The target is an SMI1/KNR4 family protein from Paenibacillus.

Target sequence: MSEFSESYHLVGKDRREGIALLTRAGLSGYVYPAINDWITLLPSGPIYTQNEELIANNHGMLLYYAYAEDHGWSFSLYEGDKLICRYDCSWDEEIVHDVSELHAERLLAFINSRPGRQQDVTDEQLMKALSITDFEELFEQVPAYQFAQWLGLTHYEWQSHDYIERDFEESLDYITDSGVVKV

Starting minibinder: RNIQKDLQKIASGANAVIAQKIYYRYRDRIFSDPNARFAIIRGLKNYGFSDEQIKEFFEIVEEYR

Folding the sequences together gives this model.
């Protein structure tokens, strides 16, 4: 039994920035209140596929985050519509890390610029998380969660547009408590 | 007293294993991080747990706080 999670995270202090992004892109979706200077967005669209309309209309720092326990995990960091850092990991058979567009120094600078951080993440810690080759270690350490925690992300676990759309229509208590709004 | 057995009272078979997996993944965050509780609810609902089963999950987990 496995998790699937796919979400976008915009650097910002005000949910209205996320609503504006979806509106400019002509997308429906869901937007959470800002936490830790992150605004979580769930645009409508194909699953496990980066949303080109969202990225083309982005004006800030936008992170795509995906974790599929049965398949792999990935992230992409955009400044405006420009890709800054990308990482893909898959384990459909063997564990394969694609760090060809990682840009580790730029990524570390971004990670270590996040508010509330007590200690910097080192290059050694980052590269260890992105180079695990043992399946037991991979699922024990869960580098996708470690990465999200380093950035101070919220709403990234068991999270997708389709899960929230279903629950928005059926279940009000935890949806209301989260503050998520439909766009 | 055994949390694995108590969680088996909510669900059986593969779903009991799922409840246990979710408990152990989040046990250090359940009471200190409200975002962990949201993630647990999303996870359990994704596997088809009812609202009553999810409520019972948190009641059981509270006894092991």
């Amino acid at each position: 039994m496995s998790e699937f999670s796919e979400s976008y995270h915009l650097v910002g202090k005000d949910r209205r920035e996320g609503i504006a992004l979806l509106t400019r892109a002509g997308l429906s979706g869901y937007v959470y209140p800002a936490i830790n200077d992150w605004i979580t967005l769930l645009p409508s669209g194909p699953i496990y596929t980066q949303n080109e309309e969202l990225i083309a209309n982005n004006h800030g720092m936008l992170l795509y985050y995906a974790y599929a326990e049965d398949h792999g995990w990935s992230f992409s960091l955009y400044e405006g519509d420009k890709l800054i850092c990308r990482y893909d990991c898959s384990w459909d058979e063997e564990i394969v890390h694609d760090v060809s567009e990682l840009h580790a120094e730029r990524l570390l600078a971004f990670i270590n610029s996040r508010p509330g951080r007590q200690q910097d993440v080192t290059d050694e810690q980052l590269m260890k998380a992105l180079s695990i080759t043992d399946f037991e270690e991979l699922f024990e350490q869960v580098p996708a969660y470690q990465f999200a925690q380093w950035l101070g992300l919220t709403h990234y676990e068991w999270q997708s547009h389709d899960y929230i759309e279903r629950d928005f229509e059926e279940s009000l208590d935890y949806i209301t408590d989260s503050g998520v709004v439909k766009v | 007293r055994n949390i694995q057995k108590d969680l088996q009272k909510i669900a059986s078979g593969a779903n009991a294993v799922i409840a246990q997996k979710i408990y152990y993944r989040y046990r250090d965050r359940i009471f200190s991080d409200p975002n962990a509780r949201f993630a647990i609810i999303r996870g359990l609902k994704n596997y088809g747990f009812s609202d009553e089963q999810i409520k019972e999950f948190f009641e059981i987990v509270e006894e092991y706080r």

All structures and binding effects here are model predictions, and experiments might tell a different story.

Round 1 makes the binder mutation I41T, which is predicted to weaken binding sharply. I41, in the binder's third helix, rests against the target's Y174, and with threonine there the model cannot place the binder reliably. A smaller, more polar side chain probably covers the aromatic ring less well. The starting design remains the incumbent.

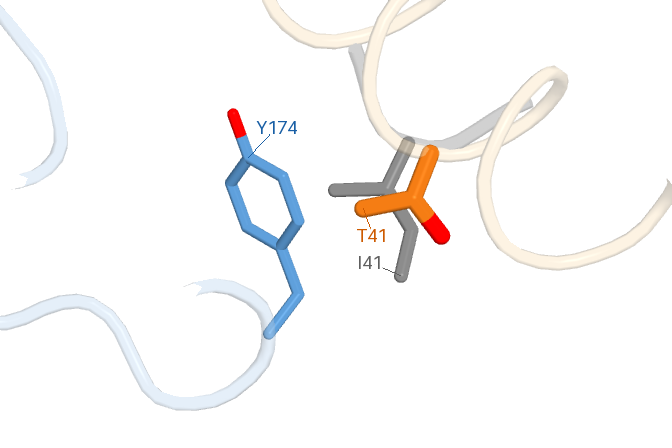
I41T beside target Y174, with the old side chain in gray, the new one in orange and target residues in blue. These views use one predicted model apiece and draw its polar contacts as dashes; the text counts only contacts that most of the models share.

Round 2 tries A39V in the same helix, for a large predicted loss. The alanine lies against the target's E157, while the valine variant has no dependable bound position. There may be too little room for a branched side chain, and valine also suits helices less well.

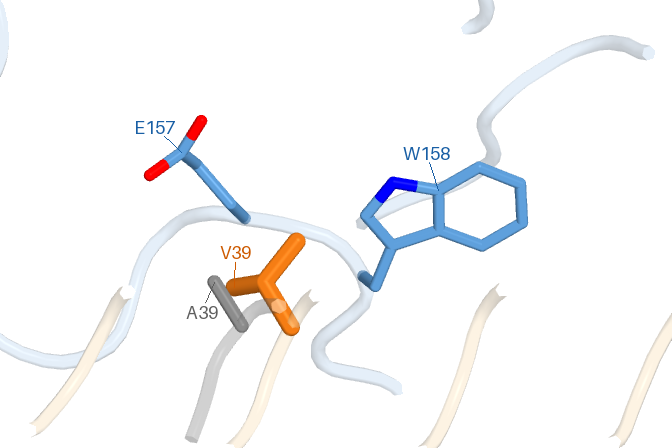
A39V with target E157 and W158.

In round 3, A39G/R42W/K45E is predicted to be very damaging. Besides altering A39, it replaces R42, which hydrogen-bonds to the backbone of target E157 and W158 and lies against W158, Q159 and Y174. It also puts an acid where K45 touches the target's D167. The binding mode becomes uncertain, and any of the three could be responsible.

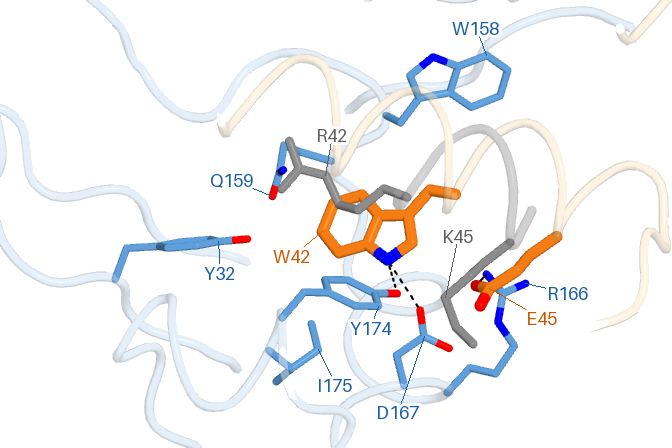
R42W and K45E among target residues including W158, Q159, D167 and Y174.

Round 4 tests K45R, and predicted binding is stronger. Where lysine only leaned on the target's D167, arginine forms salt bridges with both D167 and E170 and also touches L172. Its broad, charged tip seems able to serve both acids, outweighing the like charge of target R166 nearby. K45R joins the incumbent.

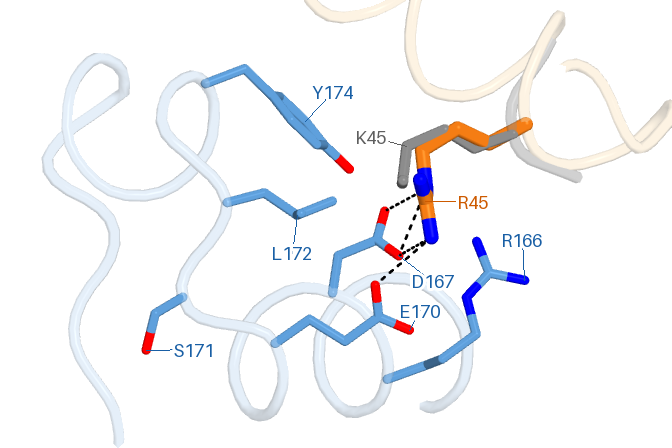
K45R with target residues including R166, D167, E170 and L172.

Round 5 brings R42A/G43T/R45Y, with a strongly negative predicted effect and no trustworthy placement of the binder. It removes R42's hydrogen-bonding group and R45's charge, and adds bulk at G43, which only grazes the target's W158. Their separate costs cannot be told apart.

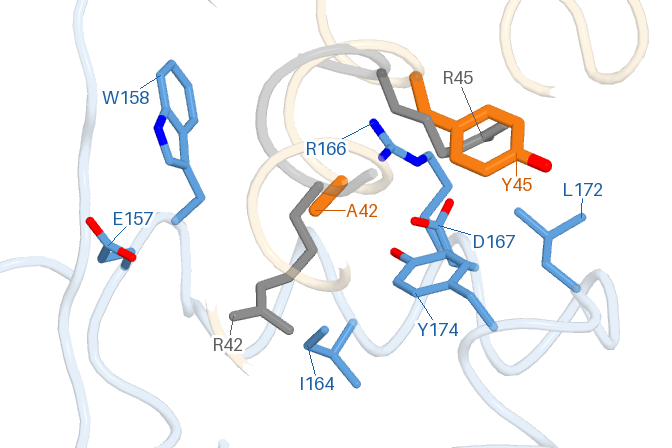
R42A and R45Y with target residues including E157, W158, D167 and Y174.

Round 6 moves to the second helix with K21R, which leaves predicted binding about the same. Lysine and arginine each form a salt bridge with the target's E69, so one positive charge appears to stand in for the other. The incumbent keeps K21.

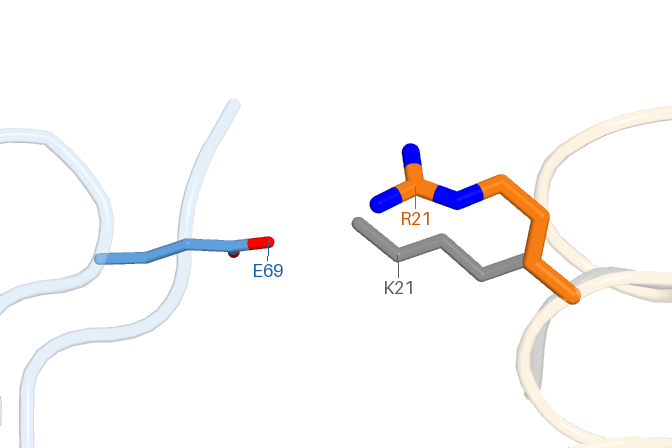
K21R and target E69.

In round 7, the loop mutation R29N is predicted to be tolerated, with no real gain. The salt bridge to target E157 disappears, asparagine finds no lasting partner, and the binder's A39 also loses touch with E157. This suggests that the R29 bridge contributes little, though the mutation is not kept.

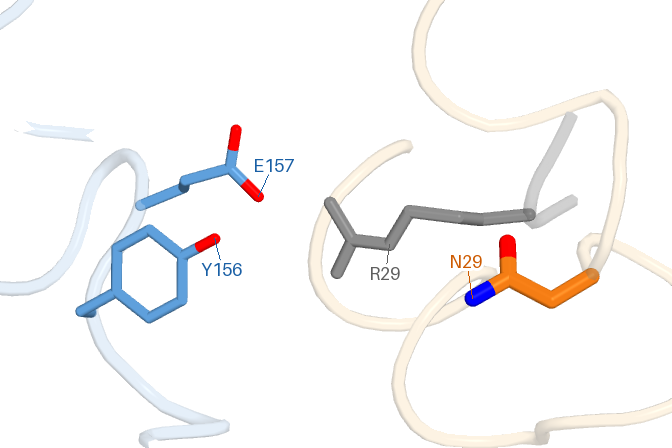
R29N with target Y156 and E157.

Round 8 tries N35L, near the start of the third helix, and yields a predicted gain. Asparagine touched the target's T154 and hydrogen-bonded to its H155. Leucine gives up that bond, stays against T154 and reaches the target's own I35. Nonpolar contact seems worth more here than a hydrogen bond that water could supply equally well. L35 is carried forward.

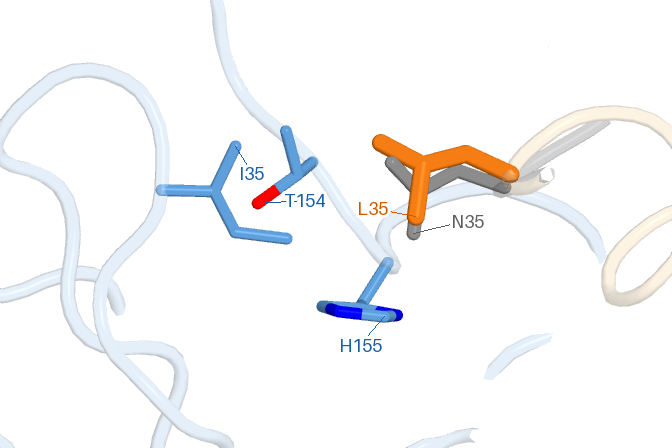
N35L with target I35, T154 and H155.

With N46Y in round 9, predicted binding is essentially unchanged. Tyrosine meets the same target residues as asparagine, W158 and Y163, so the larger ring gains no new partners in this model. The incumbent stays as it is.

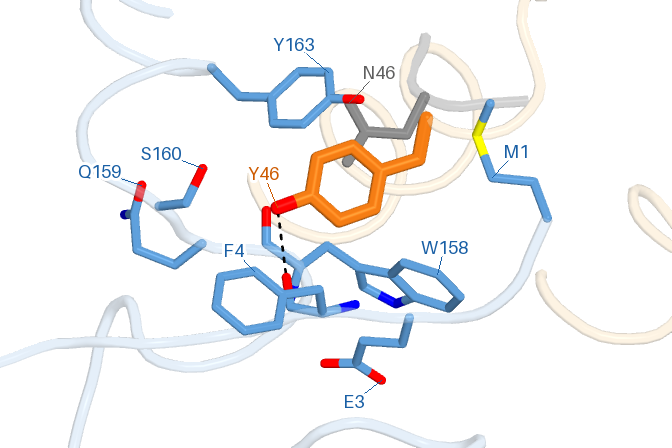
N46Y with target residues including M1, E3, W158 and Y163.

Round 10 combines F38A/R42E/R45H, and predicted binding is far weaker. Binder F38 had spread across the target's Y174, D177 and S178. The variant loses that ring, reverses the charge at 42 and trades the bridging R45 for a shorter, mostly neutral histidine. No clear binding mode survives, and the blame cannot be pinned on one change.

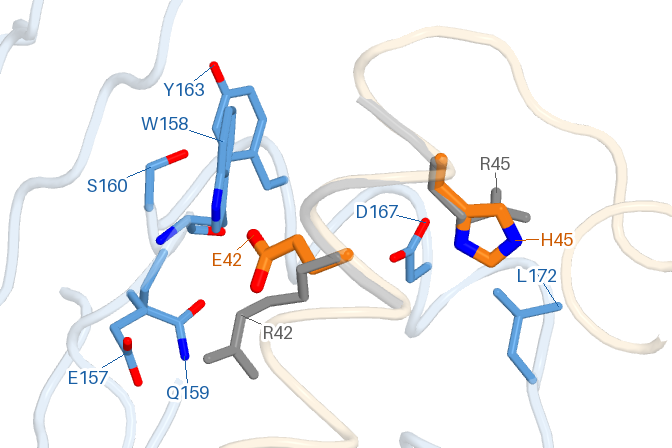
R42E and R45H, laid onto the earlier design's pose, with target residues including E157, W158 and D167.

Round 11 returns to K21R, now alongside L35, and it is predicted to strengthen binding. This time R21 has no steady contact with the target, so the E69 bridge is lost, while the binder's R25 gains a salt bridge with target E157. Any benefit is probably indirect, and the contacts do not explain why the two attempts differ. R21 enters the incumbent.

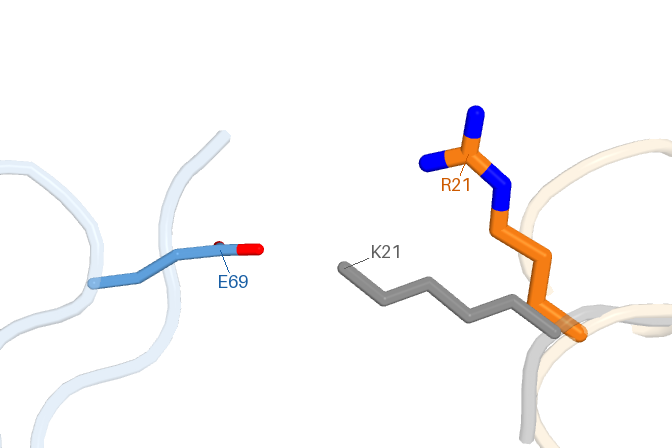
K21R shown with target E69.

Round 12 tests G43L, a heavy predicted loss. Glycine just brushes the target's W158, and with leucine the model no longer settles on a complex. Having no side chain may be what lets the third helix sit so close to the tryptophan, which would also fit the earlier variant containing G43T.

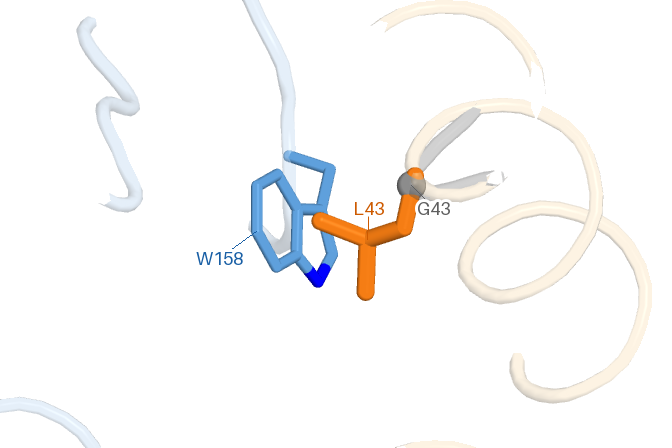
G43L, laid onto the earlier design's pose, with target W158.

In round 13, R42N is predicted to be severely damaging, leaving the binder's position uncertain. Asparagine can donate hydrogen bonds, but it is probably too short to reach the backbone of target E157 and W158 while also lying along W158, Q159 and Y174. Unlike the earlier combinations, this round isolates R42 and points to a need for its length and charged tip.

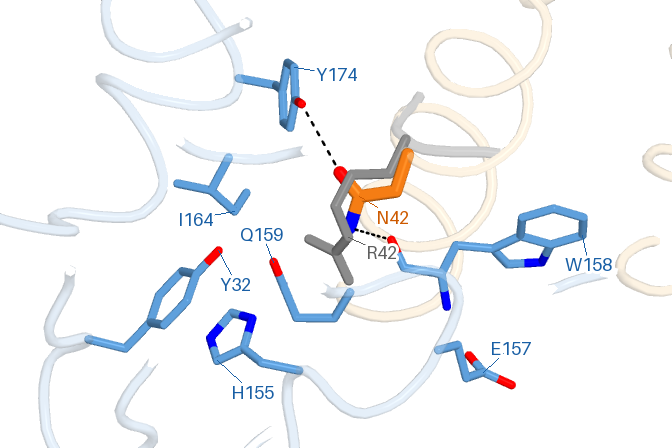
R42N among target residues including E157, W158, Q159 and Y174.

Round 14 makes R27K/P34E/N46Y, which is predicted to be advantageous. Binder positions 27 and 34 have no steady target contact before or after. N46 touched only the target's Y163 in the incumbent, whereas Y46 also reaches M1, S2, E3 and W158 and hydrogen-bonds to the backbone of S2. The binder's I22, R25 and Y26 close in on W158 too. In exchange, R25 and R29 lose their salt bridges to E157, and R42 loses its hydrogen bond to the W158 backbone.

Tighter enclosure of the tryptophan is a plausible source of the gain. Yet N46Y alone was neutral in an earlier background, so it cannot take sole credit. All three mutations are carried forward.

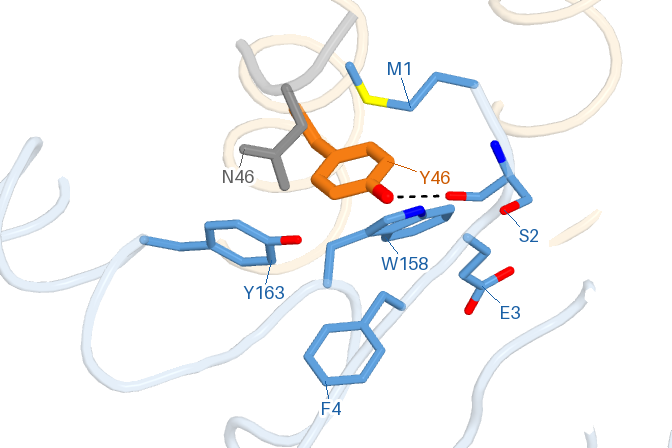
N46Y with target M1, S2, E3, F4, W158 and Y163.

Round 15 tries R25Y in the second helix, and the predicted effect is strongly negative. Arginine formed a salt bridge with the target's E3, hydrogen-bonded to Y145 and lay against both Y145 and W158. Tyrosine still touches Y145 and finds a hydrogen bond to Q149, but loses the rest. Binder Y26 also stops resting against target E157, and L35 against H155. A neutral, rigid ring apparently cannot do the several jobs of a long, charged chain.

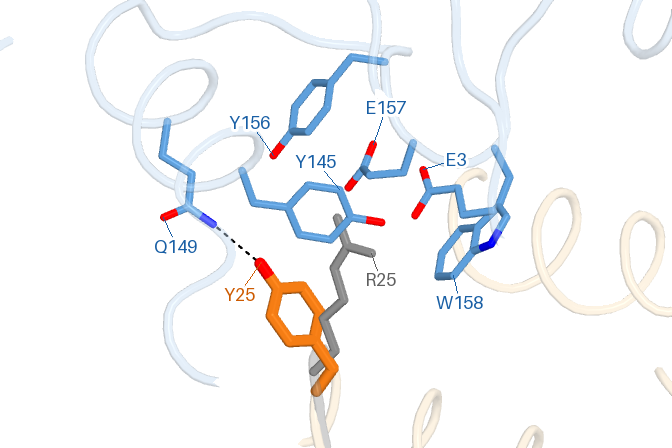
R25Y with target residues including E3, Y145, Q149 and W158.

R45E, in round 16, is predicted to weaken binding drastically, and no reliable complex emerges. Arginine paired with the target's D167 and E170, and glutamate would bring a negative charge to those same acids. Repulsion in place of attraction is the likely cause.

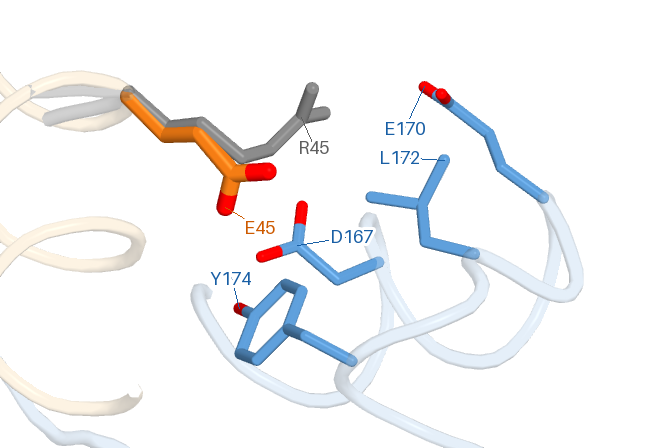
R45E, laid onto the earlier design's pose, with target D167, E170, L172 and Y174.

Round 17 tests R25N/Y26R/R45W, a steep predicted loss that leaves the binding mode unresolved. It removes the charges that pair binder R25 with target E3 and binder R45 with target D167 and E170. It also replaces Y26, which hydrogen-bonds to the target's E157 and lies against E157 and W158. Each is a plausible cost, but none is isolated here.

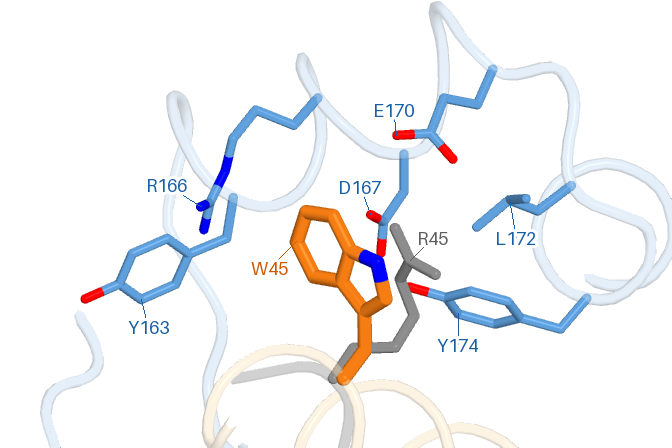
R45W with target residues including D167, E170, L172 and Y174.

The best design is the incumbent from round 14, carrying K21R/R27K/P34E/N35L/K45R/N46Y. Its predicted binding is far stronger than the starting design's, and its interface is modelled with confidence.

Final sequence: RNIQKDLQKIASGANAVIAQRIYYRYKDRIFSDELARFAIIRGLRYYGFSDEQIKEFFEIVEEYR

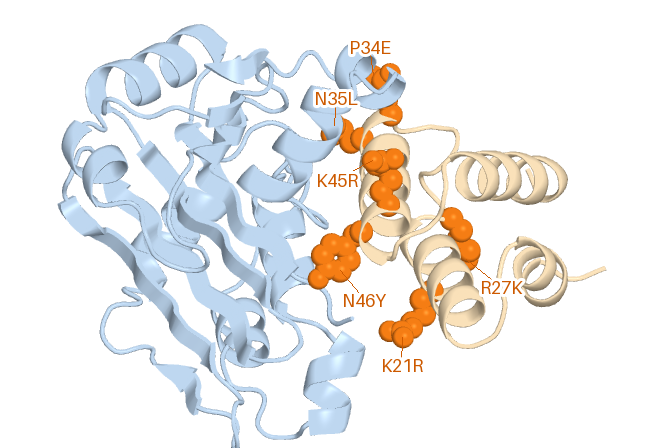
The final complex, with the target in pale blue, the binder in pale orange and side chains that differ from the start as orange spheres.

The predictions favor a binder that surrounds the target's W158, here using I22, R25 and Y26 from the second helix and R42, Y46 and Y47 from the third. Three arginines stand out: R25 for the target's E3 and Y145, R42 for the backbone and charge of E157, and R45 for the acidic pair D167 and E170. Nonpolar side chains suit the rest of the third helix's binding face, with binder L35 against target I35, T154 and H155, and binder F38 and I41 against target Y174. Tyrosine at binder position 46 can reach the target's N-terminus, though its value seems to depend on context.

The changes to avoid, by these predictions, are added bulk at binder A39 or G43, a small polar residue at 41, a shorter neutral one at 42, tyrosine at 25 and an acid at 45. The salt bridges from binder positions 21 and 29 appear dispensable, so a charge pair is best judged by where it sits and what else its side chain does.